Client: The target is a LuxR family two component transcriptional regulator from Sphingobacterium: MKKVIIIEDHPIVVCNLKLGLHGYDGVEVVETYSSGKSLMNSTILEEIDVALLDINLPDLNGFEISKYLKSNFPSIKIIGISSFEDYEHISLLLENGADGYIVKGAKNSEMLDAIAKVIQGEQYFCNTTQHALDMKAVMGNKVPQLTKREKKLIELANSHPSLEFISQQLGEDLDSTASFYRLLVEKIDFYNMDVDITVPNGI

The starting design is an 84-residue minibinder: MSEEERLKFHIKQANKPIDEFYERHGKDPKLHKFLIEQTKLLIKHLEDEEKRAKKEKDKEKKRKLKKVIKKGLKEFKEKLKALQ

The predicted pose of the binder on its target:
Amino acid sequence: MKKVIIIEDHPIVVCNLKLGLHGYDGVEVVETYSSGKSLMNSTILEEIDVALLDINLPDLNGFEISKYLKSNFPSIKIIGISSFEDYEHISLLLENGADGYIVKGAKNSEMLDAIAKVIQGEQYFCNTTQHALDMKAVMGNKVPQLTKREKKLIELANSHPSLEFISQQLGEDLDSTASFYRLLVEKIDFYNMDVDITVPNGI
Amino acid sequence: MSEEERLKFHIKQANKPIDEFYERHGKDPKLHKFLIEQTKLLIKHLEDEEKRAKKEKDKEKKRKLKKVIKKGLKEFKEKLKALQ
């Protein structure tokens, strides 16, 4: 029996993941966590085989959680989950300890296959993830370009550093905007990019 | 992607897993109970989203959210009735 935890703050996504996994082929979802803080307070992590980790959490980014799990519970296999729109951050998540990556809309069979492969010590990636990794292998350690959305976030934060204003201008909720900001800061730091960004009020 | 479009996507993604779970596990009493519990949780979460949507100040966004939530509630409540 393989014990799985889910770290995800969106209750509908949690239910969908549970329905896709629980009772299938020796897999049990034993606990769910809505935040990085609640995960760090857990008393069962030594028993866990696999963590399904949303990279867009409201309190901690997925990179911080991945580092925490790998440092303190290195036997846990980590599968990152996110929306299709977040795939440009896949390499950062994997370099911070994740063993695989899937999108939230993936079929149950794909999710179960991912779990089976990471338990065997293999990495699992959807086609989009594999393409991004292939590009990195060809390009080496080149500093990635900022996307149009990342450039817009920097412009907004530097001109009007308010999470509410930025959220409104991007057309996203506050939690999604905060997660986007935190992921962008991690990218800038990880690649030592020559980019200045202001910390918005409300982070 | 807008908040209402994101919510619509998540609701839509839940329908097929409910049906597939029932087809595969519906004869196991423990897993059937689990499915009923998860379906009830989906309904509860949409009812909570409905309460939040009532507080939305943007009238057009509020209307779109309420439409998405009402359709999702109807679908999940029909599935729950069929399971019981």
């Amino acid at each position: 029996m393989k014990k799985v935890i889910i770290i995800e703050d969106h209750p509908i996504v949690v239910c969908n993941l549970k329905l896709g996994l629980h009772g299938y082929d020796g897999v049990e979802v034993v606990e769910t966590y809505s935040s990085g803080k609640s995960l760090m307070n857990s008393t069962i992590l030594e028993e866990i085989d696999v963590a399904l980790l949303d990279i867009n959490l409201p309190d901690l980014n997925g990179f911080e959680i991945s580092k925490y799990l790998k440092s303190n519970f290195p036997s846990i296999k980590i599968i990152g989950i996110s929306s299709f729109e977040d795939y440009e951050h896949i390499s950062l998540l994997l370099e911070n300890g994740a063993d695989g990556y899937i999108v939230k809309g993936a079929k149950n069979s794909e999710m179960l296959d991912a779990i089976a492969k990471v338990i065997q010590g293999e990495q699992y990636f959807c086609n989009t993830t594999q393409h991004a990794l292939d590009m990195k292998a060809v390009m080496g350690n080149k500093v990635p370009q900022l996307t149009k959305r990342e450039k817009k976030l920097i412009e907004l934060a530097n001109s009007h550093p308010s999470l509410e204003f930025i959220s409104q201008q991007l057309g996203e909720d506050l939690d999604s905007t905060a997660s986007f900001y935190r992921l962008l800061v991690e990218k800038i730091d990880f690649y030592n990019m020559d980019v200045d960004i202001t910390v918005p009020n409300g982070i | 992607m807008s908040e209402e479009e994101r919510l619509k996507f998540h609701i839509k993604q839940a329908n097929k897993p409910i049906d597939e779970f029932y087809e595969r596990h519906g004869k196991d009493p423990k897993l059937h109970k689990f499915l009923i519990e998860q379906t009830k949780l989906l309904i509860k979460h949409l009812e909570d989203e409905e309460k939040r949507a009532k507080k939305e100040k943007d009238k057009e966004k509020k209307r779109k959210l309420k439409k998405v939530i009402k359709k999702g509630l109807k679908e999940f409540k029909e599935k729950l009735k069929a399971l019981q």

Consultant: All structures and binding effects discussed here are computed predictions, not measurements.

Client: What does the binder mutation L46R do?

Consultant: The predicted effect is strongly negative. Leu46, on the binder's second helix, rests against the target's Ile12, and with arginine there the model finds no reliable binding pose. A charged group is probably a poor partner for that hydrophobic side chain.

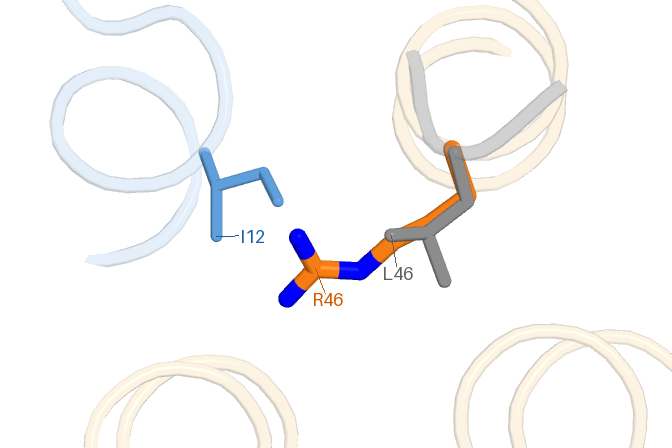
L46R beside target Ile12, with the old side chain in gray, the new one in orange and target residues in blue. Only one of the repeated predictions is pictured each time, with dashes for its possible hydrogen bonds; only those that persist from model to model count as bonds in the text.

Client: And F34V?

Consultant: It scores far below the starting design. Phe34, also on the second helix, lies against the target's His22, whereas the valine mutant cannot be placed with confidence. A short, branched side chain may be unable to replace the ring's reach and flat face.

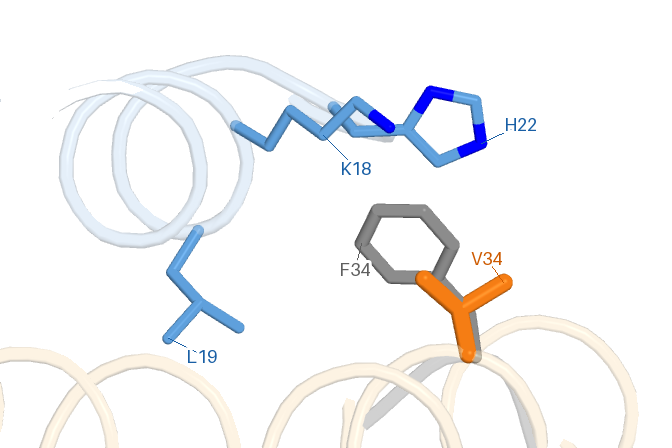
F34V with target Lys18, Leu19 and His22.

Client: What about A14L together with F34N?

Consultant: That mutant is much less likely to bind, by the model. Ala14, on the first helix, only grazes the target's Asn16, and Phe34 supplies the ring against target His22. With both replaced, no dependable pose emerges. Losing the ring is a plausible cause, but the two mutations cannot be separated.

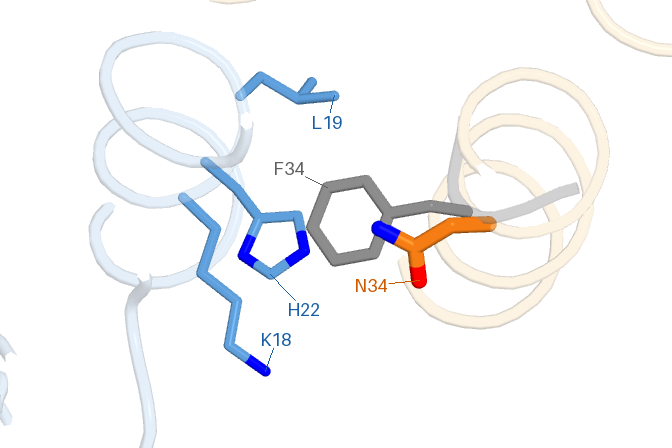
F34N with target Lys18, Leu19 and His22.

Client: How does A14S fare?

Consultant: It scores far above the starting design and becomes the template for further mutations. Where alanine hardly reaches the target's Asn16, serine forms a hydrogen bond to it. A small hydroxyl seems well suited to that amide, adding a polar partner with little bulk. Elsewhere, binder Met1 now meets target Val185, and binder Arg6 forms a salt bridge with target Asp189.

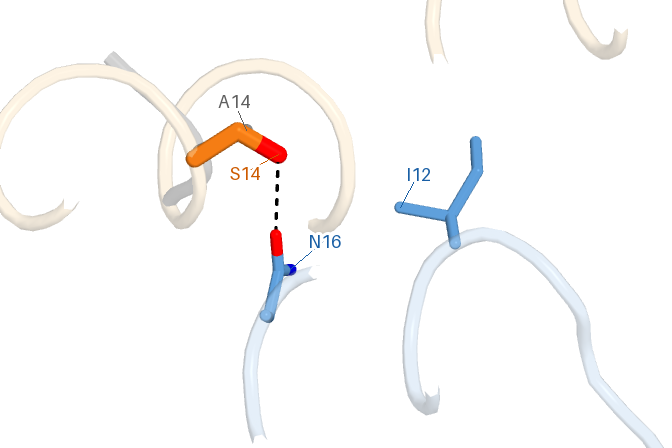
A14S with target Ile12 and Asn16.

Client: What happens with L42N on that template?

Consultant: The predicted effect is large and negative. On the second helix, Asn42 touches the same target residues as leucine, Ile12 and Cys15, but the pose shifts. The binder's Met1 and Arg6 contacts disappear, while its Pro17 reaches target Asn16 and its Glu20 hydrogen-bonds to target Asn108. The likely problem is a polar amide against a nonpolar patch.

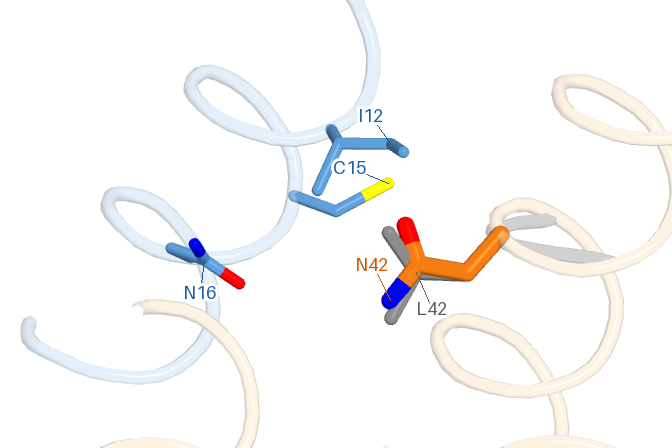
L42N with target Ile12, Cys15 and Asn16.

Client: And F9W with Q38L?

Consultant: The pair scores far below the template. Phe9, on the first helix, sits against the target's Tyr181, Arg182 and Val185, while Gln38, on the second, lies along its Lys18 and Leu19. The mutant has no trustworthy pose, so the contacts cannot tell us whether the larger ring, the lost amide or both are responsible.

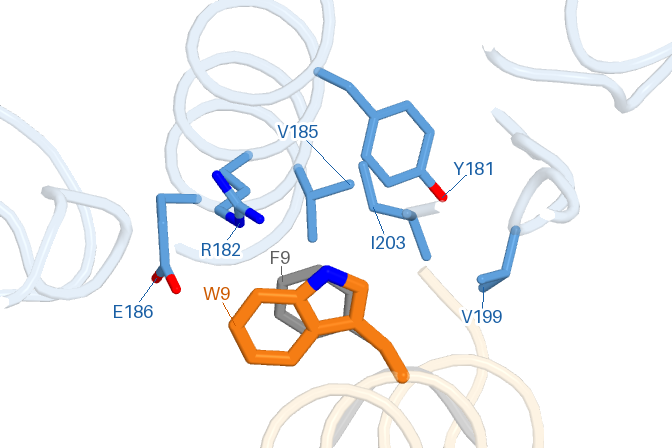
F9W with target residues including Tyr181, Arg182 and Val185.

Client: What do S14V and F21L do together?

Consultant: They make binding less likely, by the model. Val14 touches the target's Ile12, Cys15 and Asn16 but lacks serine's hydrogen bond. Further along the first helix, Leu21 keeps target Leu19 but loses phenylalanine's packing and backbone hydrogen bond with target Tyr24. The pose shifts, bringing binder Ile18 and Phe34 onto Leu19 and removing the binder's Met1 and Arg6 contacts. The added packing apparently does not repay the losses, though neither mutation can be blamed alone.

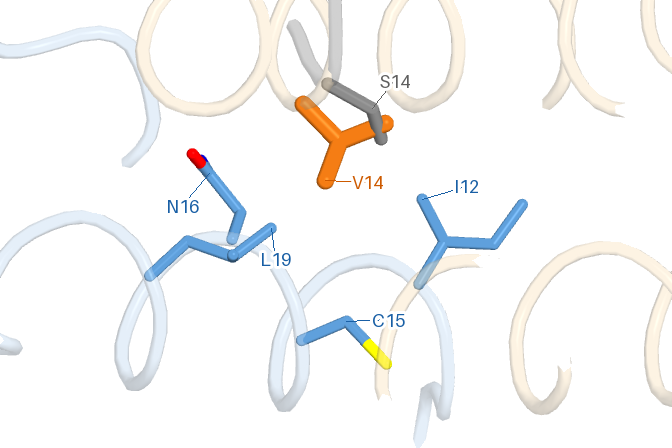
S14V with target Ile12, Cys15, Asn16 and Leu19.

Client: How about F9M and Q13D?

Consultant: The predicted effect is neutral, so the template stays. Met9 has no stable contact. Gln13, on the first helix, hydrogen-bonds to the target's Arg182, whereas Asp13 only brushes its Asn16 and Gly105. The binder's Met1 and Arg6 contacts also go, while its Leu46 picks up target Ile12. Giving up so much at no evident cost suggests that the target's surface around Arg182 and Val185 contributes little.

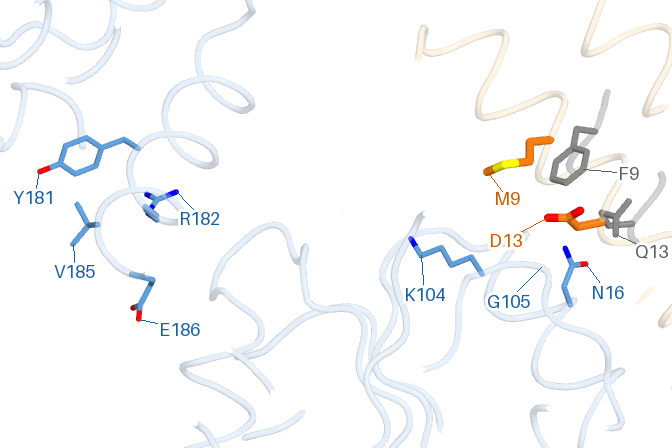
F9M and Q13D with target residues including Asn16, Gly105, Tyr181, Arg182 and Val185.

Client: What about F9E with L42F?

Consultant: This mutant scores far below the template. Glu9 finds no lasting partner, and the binder's Met1 and Arg6 contacts are lost. Phe42 keeps the target's Ile12 and Cys15 and extends to its Asn16 and Leu19, so touching more residues need not mean a better fit. The ring may be too bulky, or the new charge at position 9 unfavorable; the contacts do not settle which.

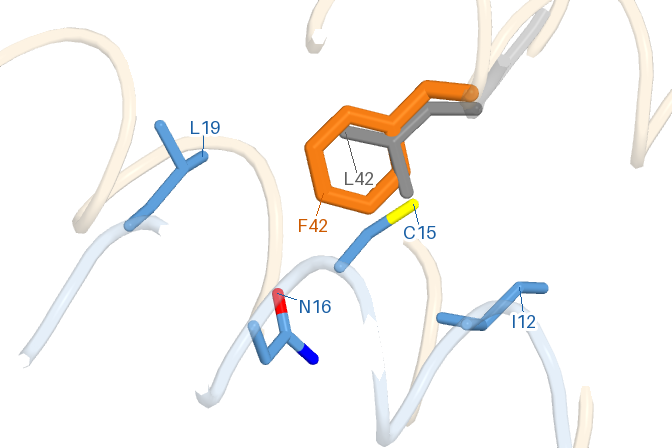
L42F with target Ile12, Cys15, Asn16 and Leu19.

Client: And M1P?

Consultant: It scores about level with the template and is not kept. At the binder's N-terminal tip, Met1 touches the target's Val185 and Ile197 and makes a backbone hydrogen bond with its Val195. Proline merely skims target Glu172. In the shifted pose, binder Arg6 swaps its salt bridge from Asp189 to Glu172, Phe9 leaves target Tyr181, and Leu46 meets target Ile12. Again, the contacts with the target's C-terminal region look dispensable.

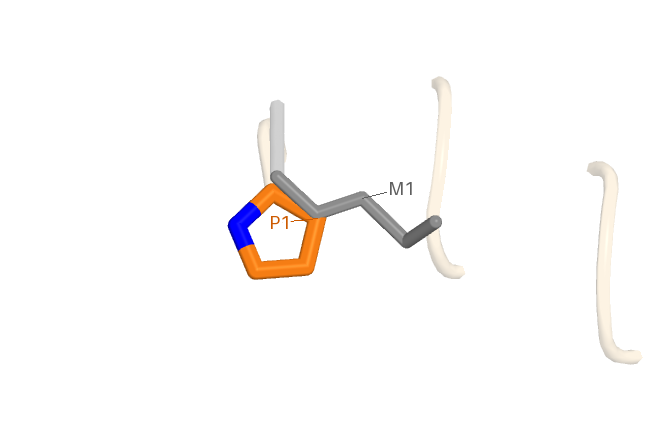
M1P, with no target residue near enough to be drawn.

Client: What comes of R6E with P17N?

Consultant: The predicted effect is positive, and this mutant becomes the template, with Ser14 retained. Pro17, on the first helix, simply rests on the target's Leu19. Asn17 keeps that contact and adds hydrogen bonds to the target's Asn108 and the backbone of its Asn16. Binder Ser14 gains a backbone hydrogen bond with Asn16, and Leu46 settles against target Ile12. Glu6 has no steady partner, so the Asp189 salt bridge goes, as do the contacts of binder Met1 with Val185 and Phe9 with Tyr181 and Arg182. The new hydrogen bonds and the removal of a proline from a helix are plausible explanations, but neither mutation is tested alone.

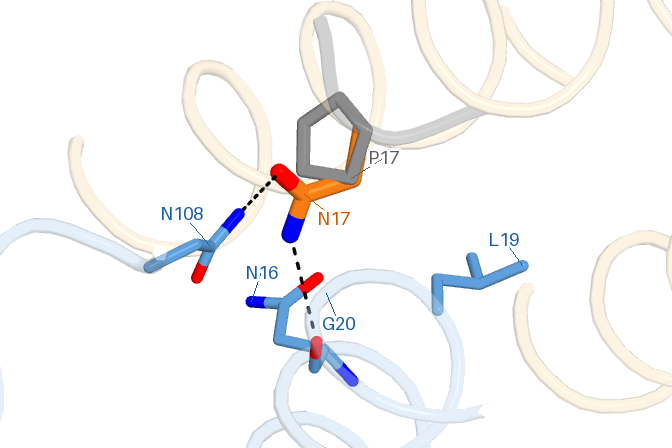
P17N with target Asn16, Leu19, Gly20 and Asn108.

Client: How do F9N and F34H compare with that?

Consultant: They leave binding about as likely, by the model, and are not carried forward. In this template Phe9 touches the target's Gly105, while Asn9 has no consistent contact. His34 stays against target His22 but loses phenylalanine's contact with target Lys18. Given the earlier valine and asparagine mutants, a flat aromatic ring may be what position 34 needs, although the template differs here.

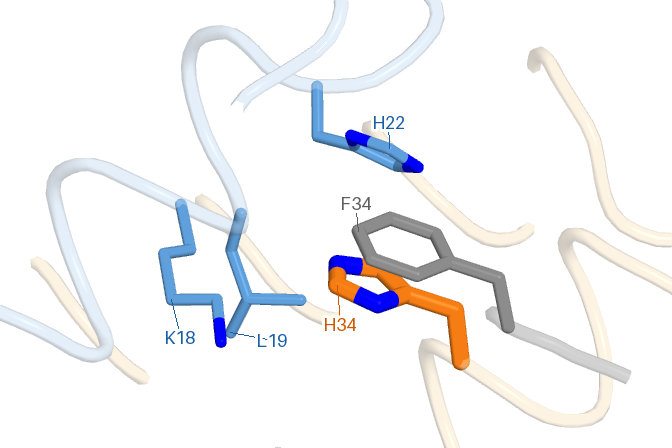
F34H with target Lys18, Leu19 and His22.

Client: What does Q38M do?

Consultant: The prediction is essentially unchanged, and the template keeps glutamine. Methionine lies along the same target residues, Lys18 and Leu19. This suggests that Gln38 serves through packing and that its amide is not required.

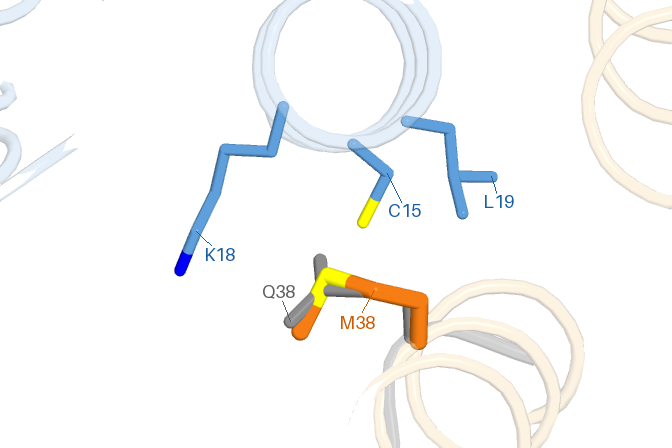
Q38M with target Cys15, Lys18 and Leu19.

Client: And Q13N?

Consultant: It scores on a par with the template, which stays as it is. Glutamine and asparagine both make only glancing contact with the target's Asn16, so shortening this side chain probably has little to disturb.

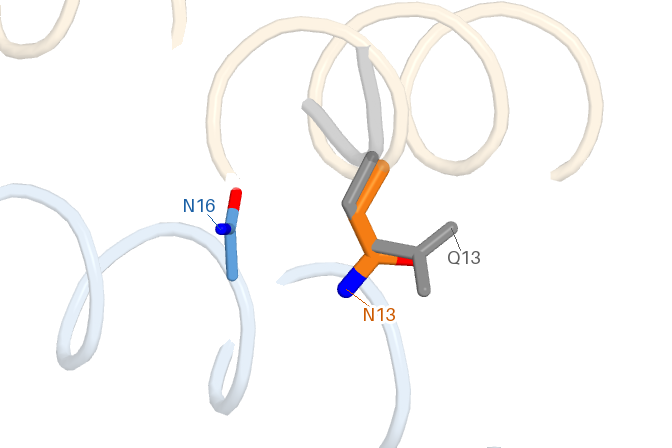
Q13N with target Asn16.

Client: What about Q38I?

Consultant: Its predicted effect is neutral, and it is not adopted. Isoleucine keeps the target's Lys18 and Leu19 and also reaches its Cys15, without apparent benefit. Tolerance of both methionine and isoleucine casts some suspicion on F9W in the earlier pairing with Q38L, though that remains an inference across different templates.

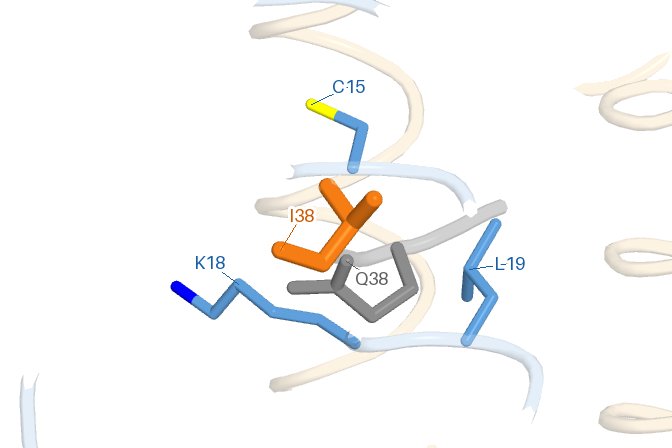
Q38I with target Cys15, Lys18 and Leu19.

Client: Which design comes out best overall?

Consultant: The one carrying R6E, A14S and P17N, which scores far above the start and has a confidently predicted interface: MSEEEELKFHIKQSNKNIDEFYERHGKDPKLHKFLIEQTKLLIKHLEDEEKRAKKEKDKEKKRKLKKVIKKGLKEFKEKLKALQ

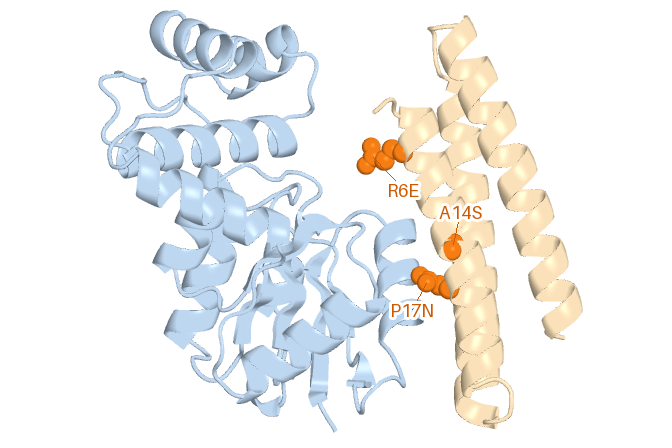
The whole final complex, with the target in pale blue, the binder in pale orange and the side chains changed by R6E, A14S and P17N as orange spheres.

Client: So what does this target want from a binder?

Consultant: The predictions favor two helices covering the target's stretch from Pro11 to Tyr24, with hydrogen bonds in the middle and packing on either side. In the middle, they favor a small hydroxyl at binder position 14, facing target Asn16. Binder Asn17 links the Asn16 backbone to target Asn108, though its benefit is seen only alongside R6E.

On one side, they favor leucines at binder positions 42 and 46 against the target's Ile12, with Leu42 also covering its Cys15 and binder His45 its Pro11. On the other, they favor rings: phenylalanine or perhaps histidine at 34 against target His22, and probably phenylalanine at 21 against target Leu19 and Tyr24. Binder positions 1, 13 and 38 accept several side chains, as does 9 in some combinations, and contacts with the target's C-terminal region appear optional.

By the model, the things to avoid are polar or charged replacements for those two leucines and a small side chain without a ring at 34. Larger hydrophobic residues at 14 or 42, and tryptophan or glutamate at 9, also deserve caution, although that evidence comes only from paired mutations.